Shaping a nanobody against a Bradyrhizobium DUF3124 protein

The target is a DUF3124 domain-containing protein from Bradyrhizobium, or possibly one domain of it: MTAVPAENLAVSGSFYVPVYSSVSMSQGRLRADFSVTLSVHNTSETKPLVLKRIAYFDTEGKPVESYLKAPIALKPFATIEVFIPISDVRGGTGANFVVDWAAAGEIAEPAVEALMVGSVGPGHYAFISQGRPIRIVGKN

The binder is a 115-residue nanobody that starts as: QVQLQESGGGLVQAGGSLRLSCAASGSVSGRSDTTWYRQAPGKQREWVATMNFLGDPDYASSVEGRFTLSRDNAKNTVYLQMNSLKPEDTAVYYCNLLDVEGDYWGQGTQVTVSS

Predicted starting complex, target first:
Amino acid sequence: MTAVPAENLAVSGSFYVPVYSSVSMSQGRLRADFSVTLSVHNTSETKPLVLKRIAYFDTEGKPVESYLKAPIALKPFATIEVFIPISDVRGGTGANFVVDWAAAGEIAEPAVEALMVGSVGPGHYAFISQGRPIRIVGKN
Amino acid sequence: QVQLQESGGGLVQAGGSLRLSCAASGSVSGRSDTTWYRQAPGKQREWVATMNFLGDPDYASSVEGRFTLSRDNAKNTVYLQMNSLKPEDTAVYYCNLLDVEGDYWGQGTQVTVSS
Repeated sequence: MTAVPAENLAVSGSFYVPVYSSVSMSQGRLRADFSVTLSVHNTSETKPLVLKRIAYFDTEGKPVESYLKAPIALKPFATIEVFIPISDVRGGTGANFVVDWAAAGEIAEPAVEALMVGSVGPGHYAFISQGRPIRIVGKN
Repeated sequence: QVQLQESGGGLVQAGGSLRLSCAASGSVSGRSDTTWYRQAPGKQREWVATMNFLGDPDYASSVEGRFTLSRDNAKNTVYLQMNSLKPEDTAVYYCNLLDVEGDYWGQGTQVTVSS
């Protein structure tokens, strides 16, 4: 992960990623907690992808955490992860990440997803939430 | 719909100070990042400092200790206090506001530091 000067970032976009940090079970009487791994993949074989913001919001839409201090560049085909430990239940059931990216010119769309992992009794559960593009700017 | 207006640039002697303002108008959310970039002639635009959506500032190493961000939420304005200015700080300074609704840029304000 490297800091990159941001310049002439003509293309940008955002992903919204639903996150399930803690959910109700058993008729609402039990909570299951999950760790969360957000992964952001630069799907370009040739071009760097700049990440401008990785923001985490709770179920009520309140800001919780910022996972970037400065813009960074992902090398072609590189991935960055953000990990929320199972003990961090601030997000609740309807949390989300917002991932804001940019590039100097046209670039393949990033792949963005969250992996939730947890245990309830003897069961181990894992599932993926796909990121959804919610804003693409290159028409400005 | 957000419009950004930078102000506070100008000519100053080395060692002097300037305060830049980035005033936002329109539908500004309380969950935006405000970032200053600068670009000197013939050089790439470089990141200077960010006030994130939580209100936490971060700075490039070249300006840390000399530049300070602050925010006035009532006026939707972010300030960049630039102290101990050096000729190397000469550049056009650009304000960027980023939220889920958009990625907005101001027109830039010139800062010139004479030796």

The target site spans strands bearing Lys52, Arg53, Ala55, Glu65, Ser66 and Asp100, and loops bearing Pro63, Lys69 and Ala70. Numbering is sequential along each chain and follows no antibody scheme. Structures and outcomes alike are computed, not measured, with each effect coming from a comparison of modelled interfaces. Every round builds on the running best.

True or false: Phe53→Leu in CDR2 would cost the binder some of its binding. False; predicted binding is retained, and the starting design stays. Leucine keeps phenylalanine's contacts with target Ala55, Phe57 and Pro63 but gives up Arg53 and Ser66. Binder Asp33 gains a salt bridge to that arginine and binder Asn52 settles against that serine, which may compensate.

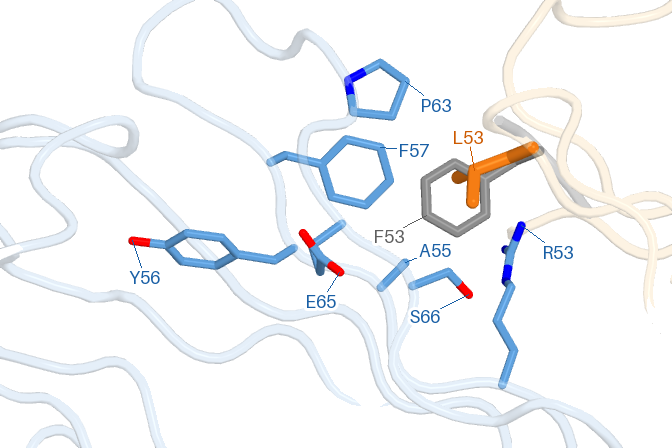
Phe53→Leu, with the old side chain gray, the new one orange, and target residues including Ala55, Phe57 and Pro63 blue. These views use one predicted model apiece and draw its polar contacts as dashes; some don't hold up in repeat predictions, and the text doesn't count them.

What do Asn52→Thr in CDR2 and Asp99→Glu and Gly102→Asp in CDR3 do to binding? They weaken it in the model and are dropped. All three original residues only graze the target. In a shifted pose, Thr52 has no lasting contact, Glu99 makes a backbone hydrogen bond with target Lys52, and Asp102 pairs with target Lys139. Binder Arg31 gains a salt bridge to target Asp100 but nears target Arg53, a possible source of repulsion. No single substitution can be blamed.

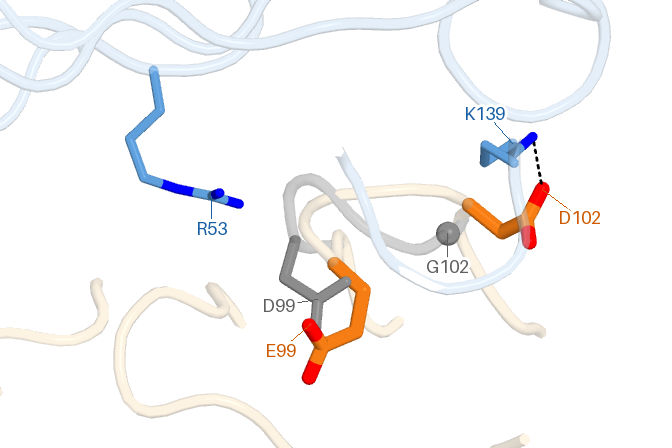
Asp99→Glu and Gly102→Asp with target Arg53 and Lys139, the old binder laid onto the new pose.

Would Asp58→Leu in CDR2 strengthen the binder's grip? Yes, predicted binding strengthens, and this becomes the running best. Both side chains rest against target Lys69, and leucine may suit the lysine's hydrocarbon stem. Binder Asp33 also gains its salt bridge to target Arg53, though that brought no net gain in the first round.

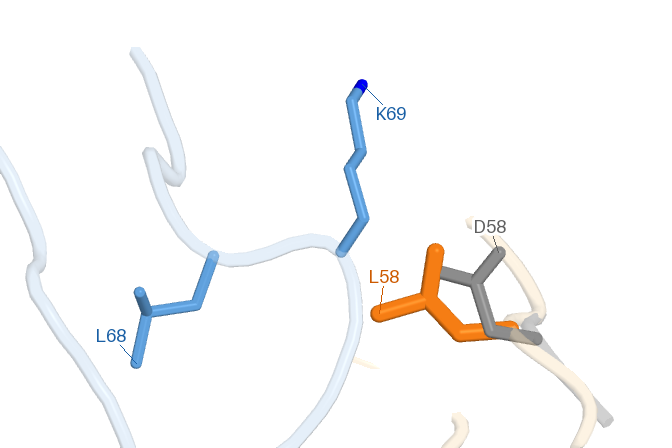
Asp58→Leu with target Leu68 and Lys69.

How should the Leu98→Lys variant rank against the running best? Far below it in predicted binding. Leu98, in CDR3, lies against target Lys52 and Asp100, whereas the variant cannot be placed reliably on the target. A positive charge beside that lysine is plausibly unwelcome.

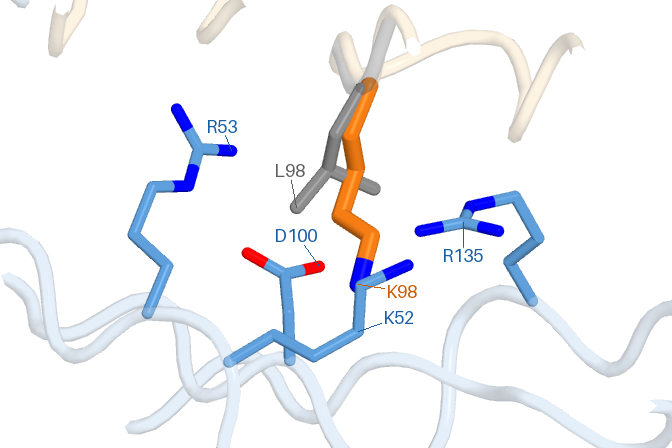
Leu98→Lys laid onto the earlier pose, with target Lys52, Arg53 and Asp100.

True or false: Asp33→Gly in CDR1 would cost some binding. True; predicted binding falls sharply. Glycine removes the carboxylate that pairs with target Arg53, and no convincing complex emerges. Lost charge pairing or a looser loop could be responsible.

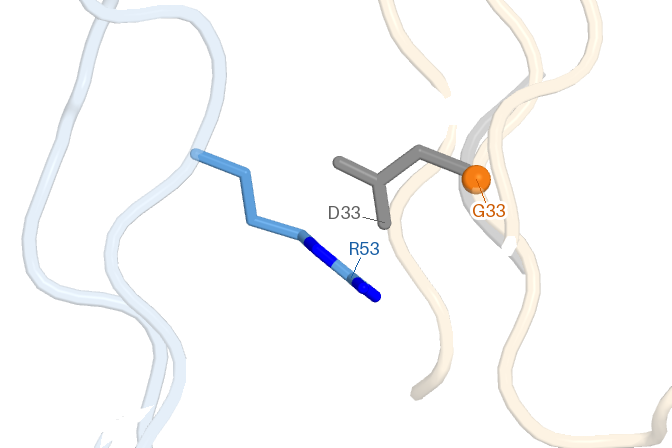
Asp33→Gly laid onto the earlier pose, with target Arg53.

What does Asp103→Asn in CDR3 do to binding? It greatly weakens predicted binding. Aspartate hydrogen-bonds to target Ser12 and forms a salt bridge with target Lys52, while asparagine leaves the binder's placement uncertain. The two are nearly the same size, so charge probably matters.

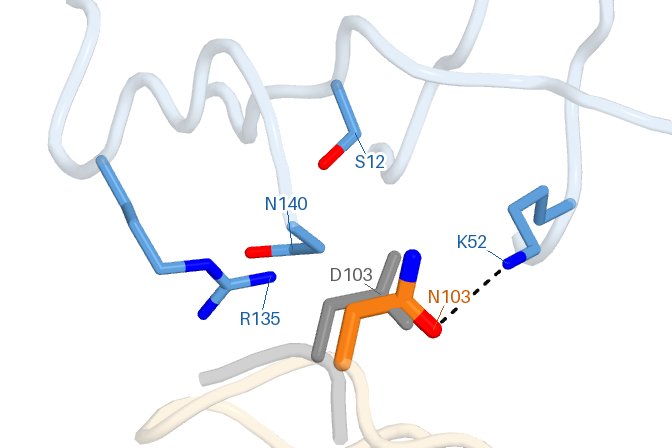
Asp103→Asn with target Ser12, Lys52 and Arg135.

Would Asp33→Gln, Leu54→Glu and Gly102→Asp together tighten the grip? No, the modelled grip is far weaker, and there is no dependable pose. Glutamine cannot keep the salt bridge to target Arg53. Glutamate puts a charge where CDR2's Leu54 lies along target Pro63 to Ser66, including the acidic Glu65, while Gly102 only brushes target Arg135. Their separate effects are unknown.

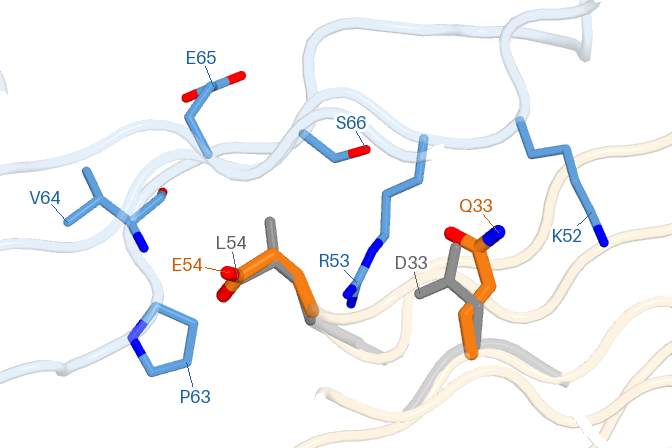
Leu54→Glu and Asp33→Gln laid onto the earlier pose, with target Arg53 and Pro63 to Ser66.

Where does the Arg31→Asn variant rank against the running best? Above it in predicted binding, so this CDR1 substitution joins Leu58. Asparagine keeps the backbone hydrogen bond to target Arg53 and the contact with target Phe57, but loses arginine's hydrogen bond to the backbone of target Gly61. The salt bridge from binder Asp33 also disappears. The contacts do not explain the gain, though less positive charge near target Arg53 may help.

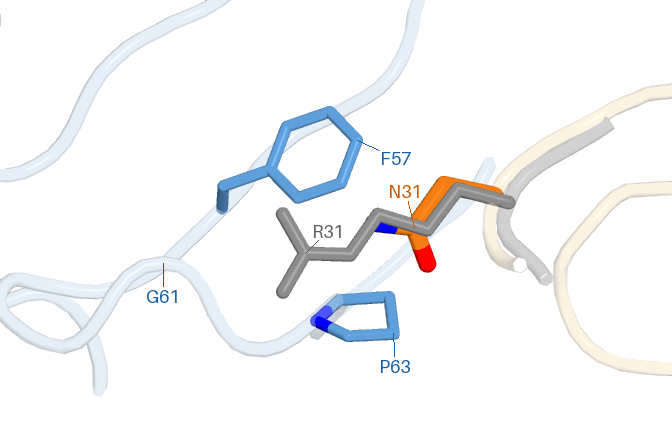
Arg31→Asn with target Phe57, Gly61 and Pro63.

True or false: Asn96→His in CDR3 would cost some binding. True, and the predicted loss is large. Asparagine hydrogen-bonds to target Lys52, whereas histidine finds no stable partner. Binder Val100 also loses its hold on target Val98 and Arg135, suggesting that the bulkier ring unsettles the loop.

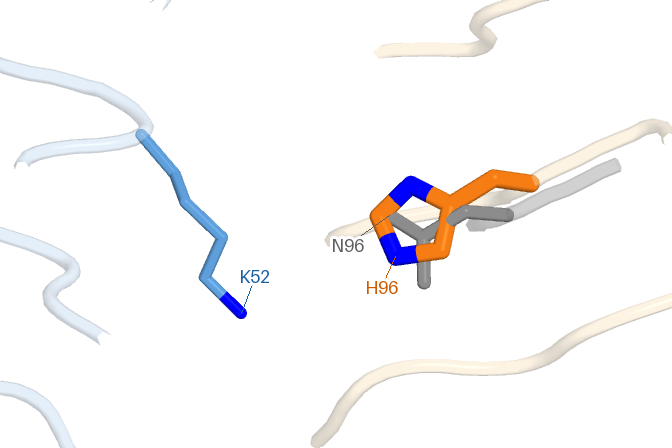
Asn96→His with target Lys52.

What does Asp103→Thr do to binding? It weakens computed binding severely. Threonine loses the bonds to target Ser12 and Lys52 and only skims the surface, and binder Asn96 lets go of the same lysine. As with asparagine here, the missing negative charge is the likely cause.

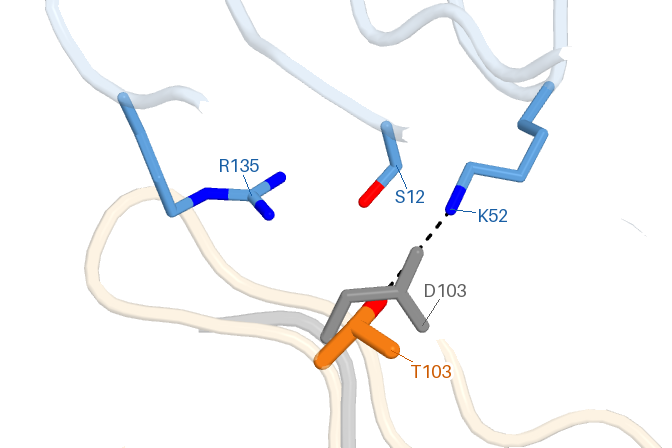
Asp103→Thr with target Ser12, Lys52 and Arg135.

Would Leu98→Glu strengthen the grip? No, it is predicted to weaken it greatly. Leucine's fit against target Lys52 and Asp100 gives way to a complex the model cannot settle. Since lysine also fares badly, either charge may be repelled by one member of this target pair.

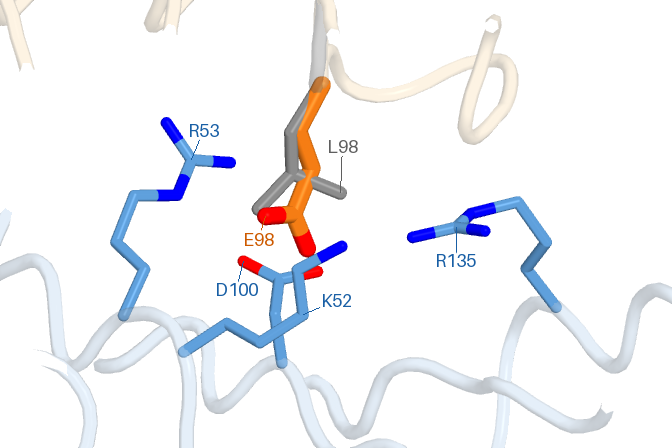
Leu98→Glu laid onto the earlier pose, with target Lys52, Arg53 and Asp100.

How should a variant with Gly30→Asp, Leu58→Asn and Leu98→Tyr be ranked? Above the running best in predicted binding, and all three are carried forward. Binder position 30, in CDR1, makes no lasting contact either way, and Asn58 leans on target Lys69 as leucine does. Tyr98 keeps leucine's partners, reaches target Arg53 and hydrogen-bonds to target Asp100, so an uncharged ring with a hydroxyl seems to suit this patch. The pose shifts, restoring binder Asp33's salt bridge and pairing framework Arg45 with target Glu7, while contacts with target Phe57 fall away. The credit belongs to the set.

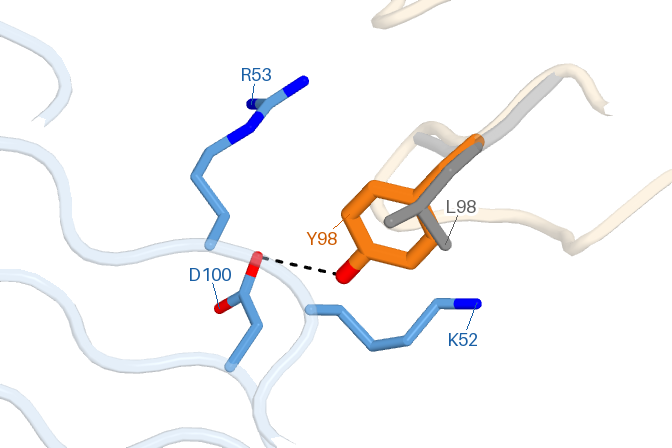
Leu98→Tyr with target Lys52, Arg53 and Asp100, the old binder laid onto the new pose.

True or false: Asp33→Glu, Thr50→Met and Asn58→Trp would cost some binding. True; predicted binding drops steeply. Glu33 touches target Arg53 but makes no salt bridge. In CDR2, Met50 presses on target Lys69, which threonine only grazes, and Trp58 takes over asparagine's contact with it. The longer acid or the added bulk may be at fault.

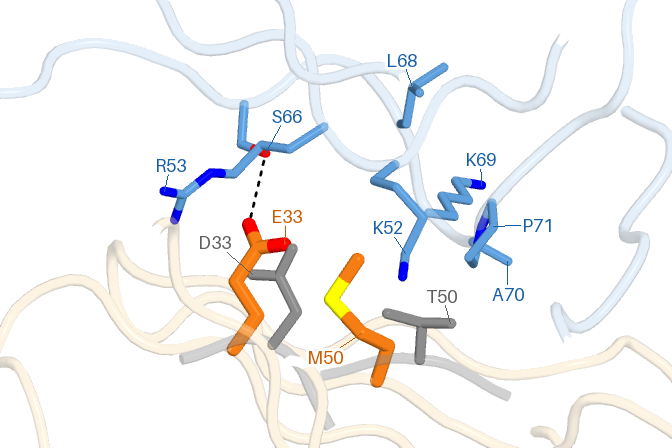
Asp33→Glu and Thr50→Met with target Arg53, Lys69, Ala70 and Pro71.

What does Tyr98→Arg do to binding? It leaves predicted binding far weaker. Arginine forms a salt bridge with target Asp100 and hydrogen-bonds to the backbone of target Gly13 and Trp101, but brings its charge close to target Lys52. The pose shifts, and binder Asp33 and Arg45 lose their salt bridges. Charge at this position again appears to cost more than it earns.

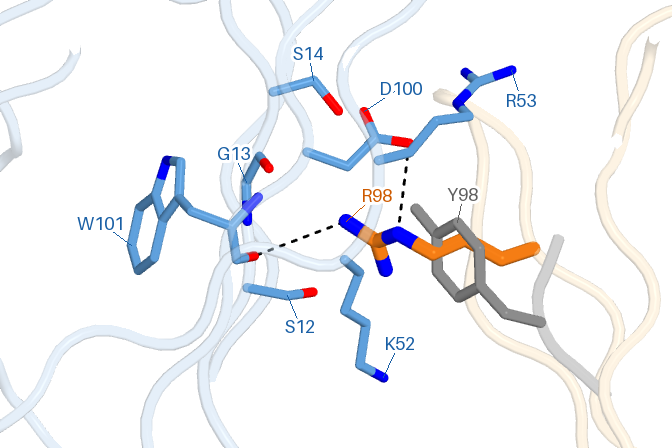
Tyr98→Arg with target Gly13, Lys52, Asp100 and Trp101.

Would Asn52→Asp strengthen the grip? No, the modelled grip weakens. Both side chains sit against target Ser66, so the contacts leave the loss unexplained.

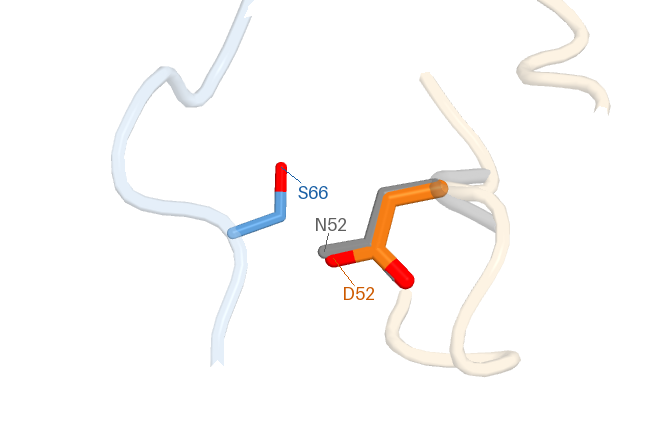
Asn52→Asp with target Ser66.

The best design overall comes from round twelve and is predicted to bind far better than the start. It carries Gly30→Asp, Arg31→Asn, Asp58→Asn and Leu98→Tyr: QVQLQESGGGLVQAGGSLRLSCAASGSVSDNSDTTWYRQAPGKQREWVATMNFLGDPNYASSVEGRFTLSRDNAKNTVYLQMNSLKPEDTAVYYCNLYDVEGDYWGQGTQVTVSS

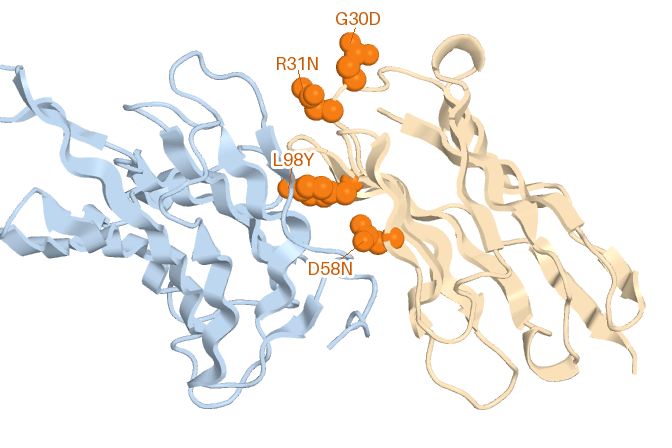
The final complex, with the target pale blue, the binder pale orange and the side chains that differ from the start as orange spheres.

What does this target want from a binder? The predictions favor an interface built around target Lys52, Arg53 and Asp100. Binder Asp103 supplies a negative charge for the lysine and Asp33 a short acid for the arginine, while position 98 does best with an uncharged side chain that packs well, leucine or tyrosine. Around this core, they favor asparagine at binder positions 31, 52 and 96, phenylalanine or leucine at 53, and leucine or asparagine at 58, though Asn58 is never tested alone. Binder Leu54 and framework Tyr37, Arg45, Trp47 and Trp105 complete the modelled interface. The changes to avoid are a charge of either sign at 98, a neutral residue at 103, the loss of Asp33, histidine at 96 and aspartate at 52.